Designing a minibinder against an actinomycete polyketide cyclase/dehydrase

A methionine in a loop of the polyketide cyclase/dehydrase from Actinomycetes reaches side chains from both the first and second helices of an 80-residue minibinder. Around it, the target site combines nonpolar strand residues with a largely acidic edge. All structures and binding effects described here are computed, and none has been measured.

Target sequence: MIGTTLAAMRSRHLSVVIAASPESVYDYAADPDNLRHWAAGLASSEVTRRGDALLVESPMGTVIVRFVPHNDLGVFDHDVTLPTGETVHNPVRVLPHPDGAEVVFTVRQRDMSDEEFERDCATVTADLNRLRQILVDSAE

Starting binder sequence: NPSPEDFGWIIRITAYFLKSQIRQLRELEAKLENGEDGDQEEIAKRFEELKESFKYHAAYYYKRYPDDTDEDLQTKYADQ

Folding the sequences together gives this model.
């Protein structure tokens, strides 16, 4: 293992277990049209599909979201390109789990304070819990 | 009370955007202080425009997190 110094960027892997099949979780969560239902704050945004990208209109300008191609591996990593041109990579996985499926979202502490990092993680956790609730409710 | 929607995807993107703007502001400021590279008048114009954009979007951010202690977001660029 390559050790890192104090300058190393931290990662945190946030997860939720969902009582639904990995396939049904992936089909819902990885569909860009459903993002507005569980990624809070997106519901009031204009979202347009253009090829392999989502164009999200925001107060800051156009944000571009690109997902990896649809796959059978449970991977729906995506890149978010800010109006400044900077890109943020969000690794996301749907894994098999004994109780259904497990969604893992990786957050990295890039150029942010510990307080900002905890807040970012809390936001993602809330989104994952919302995703779980949607999928649990639809299975009723 | 703020809801989970107030802390969701858009507010995350706002925070990332502000940090990106701070990096660009620092880069432009260094170019002005060092007298290096390119048209100094154009660089100064870009710097001032970016400061105004930062102040506008930072105000949006602080409506959600009025007590944020992150020194970068409370930078000299916010308080001209």
């Amino acid at each position: 293992m390559i050790g890192t110094t104090l300058a190393a960027m931290r990662s945190r892997h946030l997860s939720v277990v969902i009582a639904a099949s990995p396939e049904s979780v992936y089909d819902y969560a990885a569909d860009p049209d459903n993002l507005r239902h569980w990624a809070a704050g997106l519901a009031s945004s204009e979202v347009t599909r253009r090829g392999d990208a989502l164009l999200v209109e925001s107060p800051m300008g156009t944000v571009i979201v690109r997902f990896v191609p649809h796959n059978d591996l449970g991977v729906f990593d995506h890149d978010v390109t800010l109006p400044t041109g900077e890109t943020v990579h969000n690794p996301v996985r749907v894994l098999p789990h004994p109780d259904g499926a497990e969604v893992v979202f990786t957050v990295r502490q890039r150029d942010m304070s510990d307080e900002e990092f905890e807040r970012d993680c809390a936001t993602v956790t809330a989104d994952l819990n919302r995703l779980r609730q949607i999928l649990v409710d639809s299975a009723e | 009370n703020p809801s989970p929607e107030d802390f969701g995807w858009i507010i995350r993107i706002t925070a990332y955007f502000l940090k990106s703007q701070i990096r660009q502001l620092r880069e432009l400021e260094a170019k002005l202080e060092n007298g290096e590279d390119g048209d100094q008048e154009e660089i100064a114009k870009r710097f001032e425009e970016l400061k105004e954009s930062f102040k506008y979007h930072a105000a949006y951010y602080y409506k959600r997190y009025p007590d944020d202690t992150d020194e970068d977001l409370q930078t000299k660029y916010a308080d001209q």

The binder's first helix supplies most of the interface. Its W9 lies among target leucine and valine side chains, its I13, T14 and F17 meet the methionine, M60, and its R12, K19 and R23 pair with target carboxylates. An acidic binder loop runs past target D111, E115 and E116. Each candidate carries one binder swap and is compared with the parent sequence, the best design up to that point.

Swapping F to D at position 7 is predicted to improve binding. In the first helix, the phenylalanine only grazes target T123, and the aspartate only grazes target A40 and G41. Elsewhere, binder H57 gains a hydrogen bond to the backbone of target P59, and binder Y60 settles against that proline, so the benefit may come from a shift in seating. This candidate becomes the parent sequence.

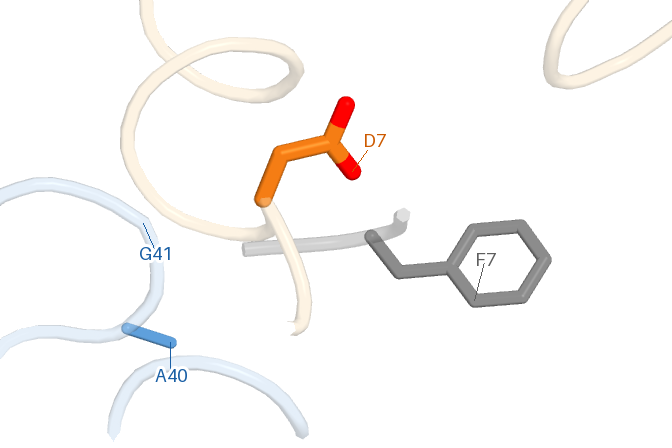
F to D at position 7 near target A40 and G41, with the old binder laid onto the new pose, the old side chain gray, the new one orange and target residues blue. These views use one predicted model apiece and draw its polar contacts as dashes; a bond that most other predictions lack is treated as absent in the text.

With K to R at position 19, predicted binding is about the same. Either first-helix side chain forms a salt bridge with target E116, though arginine trades a hydrogen bond to the target D111 backbone for packing against M112. The shared positive charge probably explains the tolerance, and the parent keeps lysine.

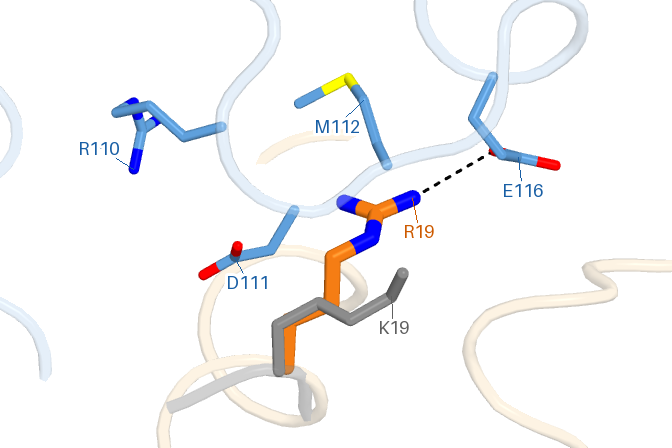
K to R at position 19, with target R110, D111, M112 and E116.

The candidate with D to L at position 6 is expected to be a weaker binder. The backbone of binder D6, early in the first helix, hydrogen bonds to that of target G41, whereas leucine merely brushes G41 and S44. A side chain can evidently matter to a backbone bond, perhaps by influencing how the helix sits.

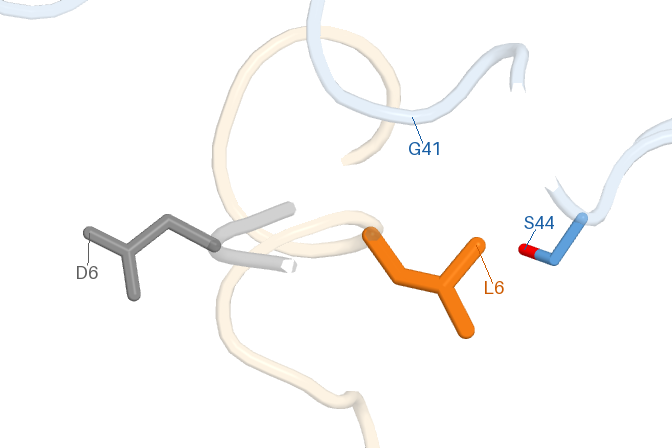
D to L at position 6 beside target G41 and S44, with the old binder laid onto the new pose.

Changing F to V at position 17 is predicted to impair binding. The aromatic ring spans target M60, P83 and T84, while the shorter valine touches M60 and L82. Binder H57 also loses its hydrogen bond to target P59. Valine probably fills this space less well, and its branched shape is less suited to a helix.

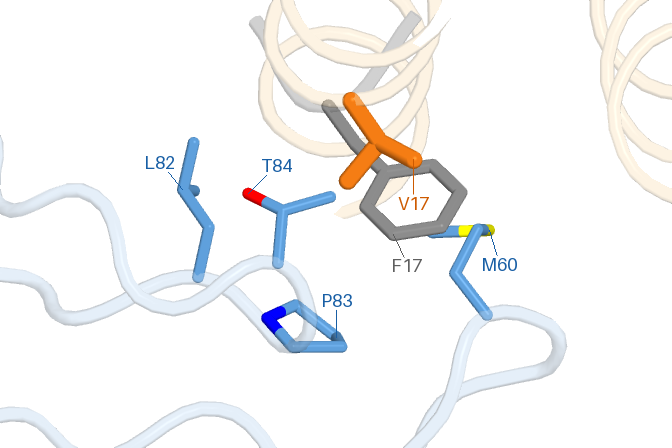
F to V at position 17 among target M60, L82, P83 and T84.

Swapping D to L at position 70 makes predicted binding far weaker. This loop aspartate lies near the like-charged target E116, so removing its charge might seem helpful, yet the leucine variant cannot be placed reliably on the target. The contacts do not explain the result.

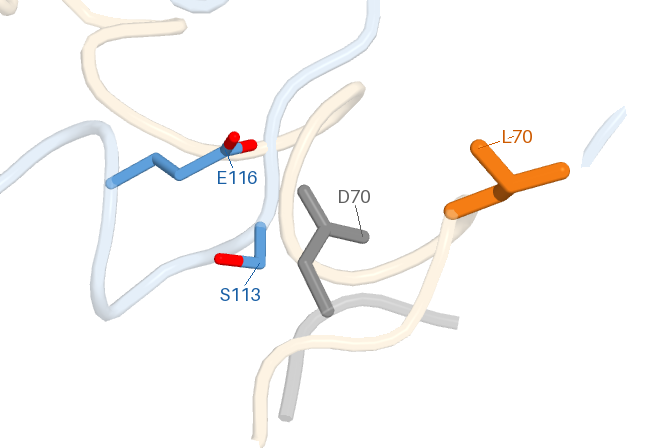
D to L at position 70 near target S113 and E116, with the variant laid onto the earlier pose.

Changing H to M at position 57 gives weaker predicted binding. From the second helix, histidine rests against target M60 and hydrogen bonds to the backbone of P59. Methionine touches both residues, but its side chain cannot donate a hydrogen bond. Target M60 also exchanges contact with binder T14 for contact with I13, and the new packing apparently fails to compensate.

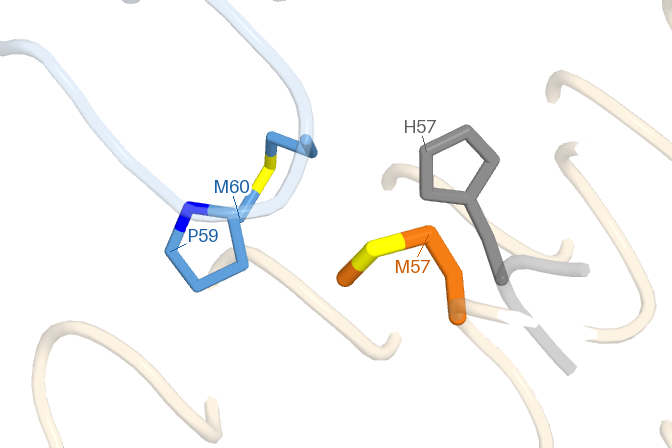
H to M at position 57, with target P59 and M60.

A swap of G to Y at position 8 is predicted to impair binding. The first-helix glycine scarcely meets target A40 and T123, whereas tyrosine lies against target D120 and T123 and hydrogen bonds to D120. These added contacts do not account for the decline, although tyrosine may intrude on a carboxylate that already partners binder R12 and Y16.

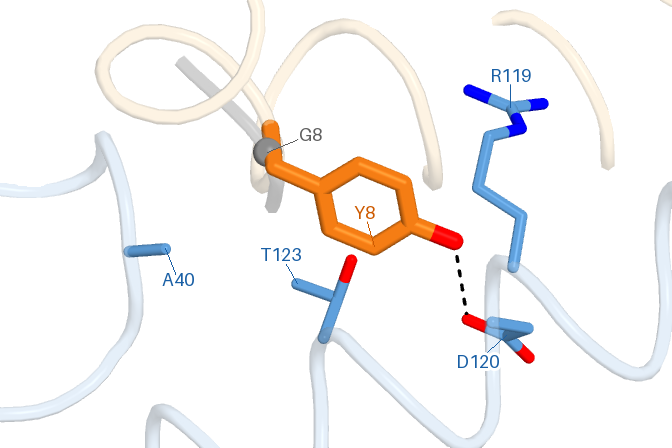
G to Y at position 8, with target A40, R119, D120 and T123.

With Q to D at position 24, the candidate is expected to be a much weaker binder. The first-helix glutamine lies against target T84 and hydrogen bonds to its backbone, while the variant has no dependable bound arrangement. Aspartate is shorter, lacks the amide donor and brings negative charge toward an acidic region, any of which could contribute.

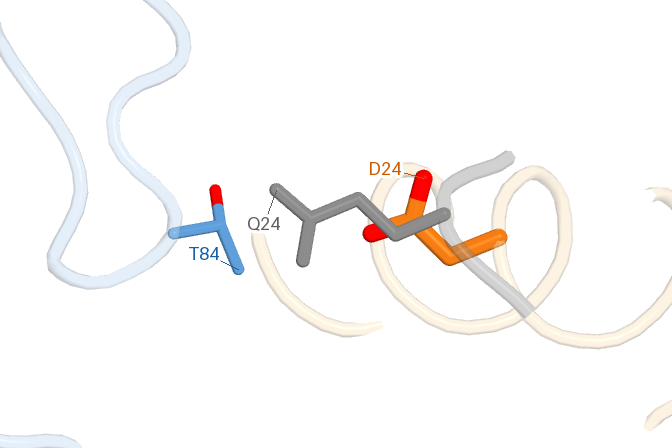
Q to D at position 24 beside target T84.

Changing Q to S at position 24 also weakens predicted binding, though less severely. Serine makes no lasting contact with the target, and binder S20 loses its packing against target E86. Since a neutral replacement also falls short, glutamine's reach to target T84 probably matters, and Q24 stays.

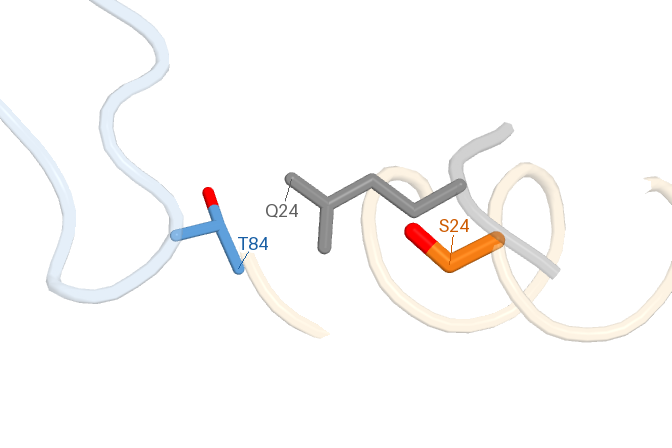
Q to S at position 24 beside target T84.

With D to I at position 68, predicted binding is stronger. The loop aspartate forms a salt bridge with target R119 but also sits near target E115 and E116. Isoleucine instead lies against R119, whose long side chain offers nonpolar surface. Relief of repulsion plausibly outweighs the loss of the salt bridge and of other contacts, including the hydrogen bond from binder H57 to target P59. The swap joins D7 in the parent sequence.

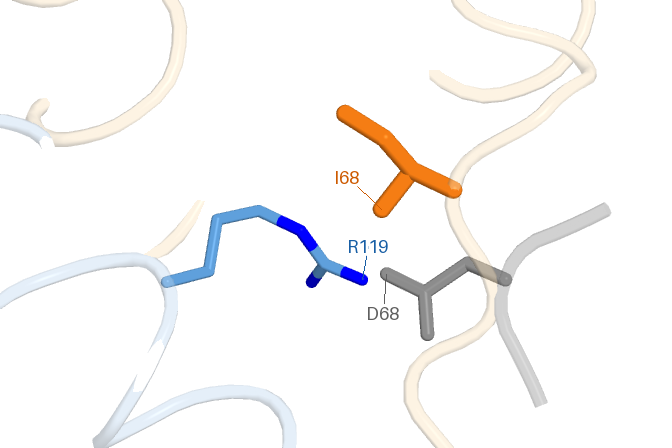
D to I at position 68 beside target R119, with the old binder laid onto the new pose.

Swapping R to E at position 12 is predicted to impair binding greatly. The first-helix arginine extends across target D120, T123 and V124 and forms a salt bridge with D120. No convincing complex emerges with glutamate, most likely because the reversed charge turns attraction into repulsion.

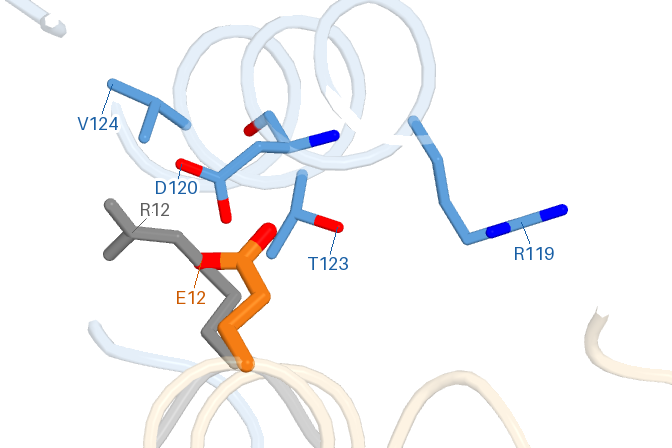
R to E at position 12 near target R119, D120, T123 and V124, with the variant laid onto the earlier pose.

The candidate carrying F to D at position 17 is expected to be a far weaker binder. It lacks the ring that covers target M60, P83 and T84, and its position on the target is uncertain. Burying a carboxylate on this mostly nonpolar surface would probably cost favorable interactions with water and return little.

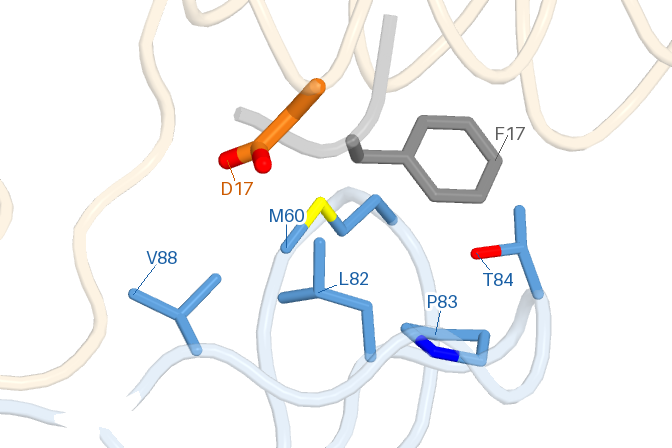
F to D at position 17 among target M60, L82, P83, T84 and V88.

Changing D to S at position 72 is predicted to improve binding. The loop aspartate hydrogen bonds to the backbone of target M112 but lies near the negative E116. Serine bonds to the target D111 backbone and engages E116 through both its own backbone and its hydroxyl, while the backbone of binder E71 also gains a bond to E116. Removing the charge seems to turn an unfavorable neighbor into a partner. Other contacts shift, with binder I68 leaving target R119, and the swap is carried forward.

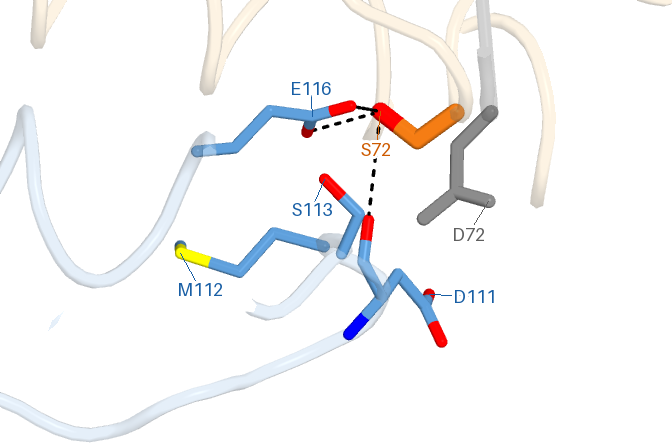
D to S at position 72, with target D111, M112, S113 and E116.

Swapping D to W at position 70 leaves predicted binding essentially unchanged. In this parent, the aspartate pairs with target R119 while remaining close to E116. Tryptophan lies against E116 instead, and binder E71 gains a hydrogen bond to target S113, but binder K19 loses its salt bridge to E116. Gains and losses appear to cancel, so D70 stays, although its charge seems dispensable here.

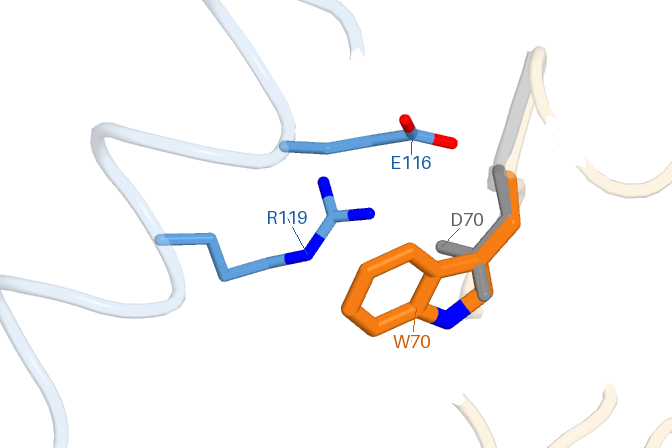
D to W at position 70, with target E116 and R119.

The candidate with I to L at position 10 is expected to bind about as well as its parent. The first-helix isoleucine rests against target G41, while leucine only skims target A40, S58 and P59. The position seems indifferent to the branching of these similar side chains, and isoleucine is retained.

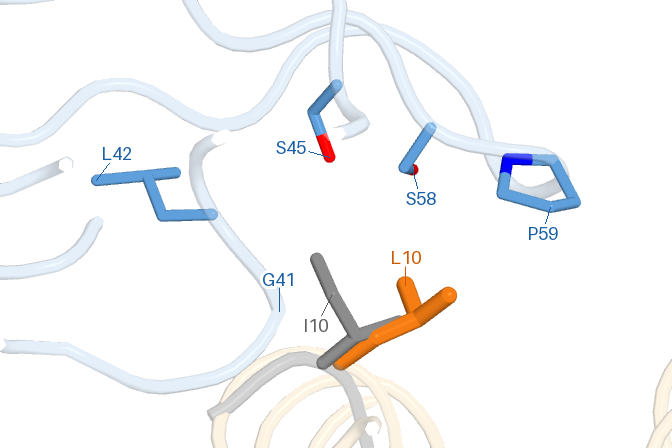
I to L at position 10, with target G41, L42, S45, S58 and P59.

A swap of F to W at position 17 is predicted to impair binding severely. Phenylalanine fits against target M60, P83 and T84, but the tryptophan variant yields no trustworthy model of the complex. Its double ring may be too bulky for the space. Taken with valine and aspartate, this suggests that the position depends on size and shape as well as nonpolar character.

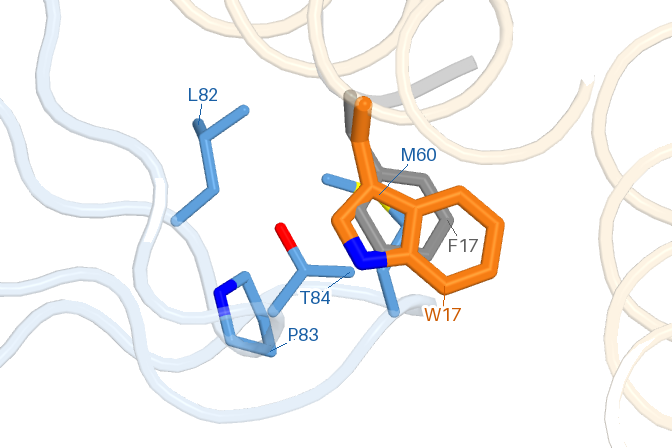
F to W at position 17 among target M60, L82, P83 and T84.

After swapping S to N at position 72, predicted binding is weaker. Asparagine keeps side-chain hydrogen bonds to target E116 and the D111 backbone, but the backbones of binder residues 71 and 72 no longer bond to E116. Binder R12 also loses contact with target V124. The larger side chain may keep the loop from approaching as closely as serine allows, and the parent keeps S72.

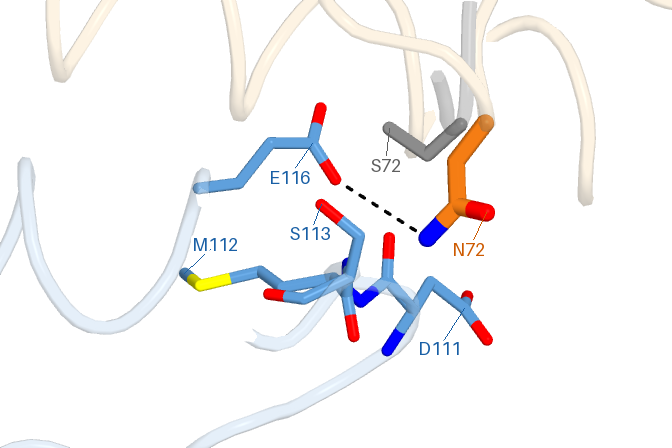
S to N at position 72, with target D111, M112, S113 and E116.

The best design of the series combines F to D at position 7, D to I at position 68 and D to S at position 72. It is expected to be a far stronger binder than the starting design, and its interface is modelled with confidence.

Final binder sequence: NPSPEDDGWIIRITAYFLKSQIRQLRELEAKLENGEDGDQEEIAKRFEELKESFKYHAAYYYKRYPDITDESLQTKYADQ

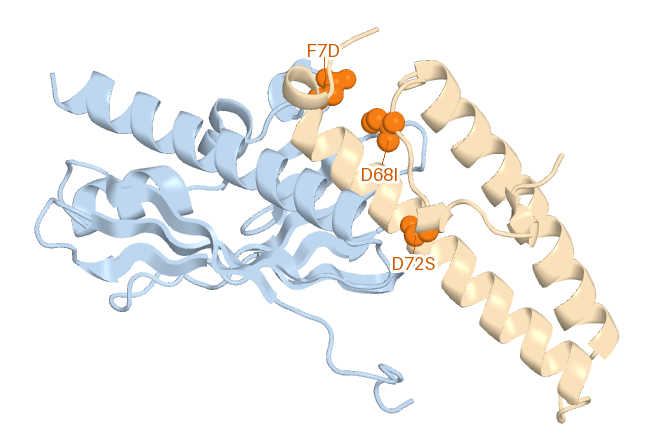
The whole final complex, with the target pale blue, the binder pale orange and the swapped side chains D7, I68 and S72 as orange spheres.

Against this target, the predictions favor a first helix that covers the nonpolar surface and offers positive charges to the acidic edge. Binder position 17 is best served by phenylalanine against target M60, P83 and T84, position 12 by arginine paired with target D120, and position 24 by a glutamine that reaches target T84. Position 19 accepts lysine or arginine, and position 10 isoleucine or leucine. Aspartate fares better than the nonpolar alternatives at positions 6 and 7, and histidine better than methionine at position 57 in the second helix. Binder W9, Y16, S20 and R23 also carry much of the modelled interface, though no swap tests them.

In the binder loop, the predictions favor less negative charge near target E115 and E116, with isoleucine at position 68 and a small hydrogen-bonding serine at position 72. Position 70 follows no simple rule, since tryptophan is tolerated in one parent and leucine fares very poorly in another. The swaps to avoid, by these predictions, also include acidic side chains at positions 12, 17 and 24, a smaller or larger substitute for F17, a shortened side chain at position 24 and a bulky ring at position 8.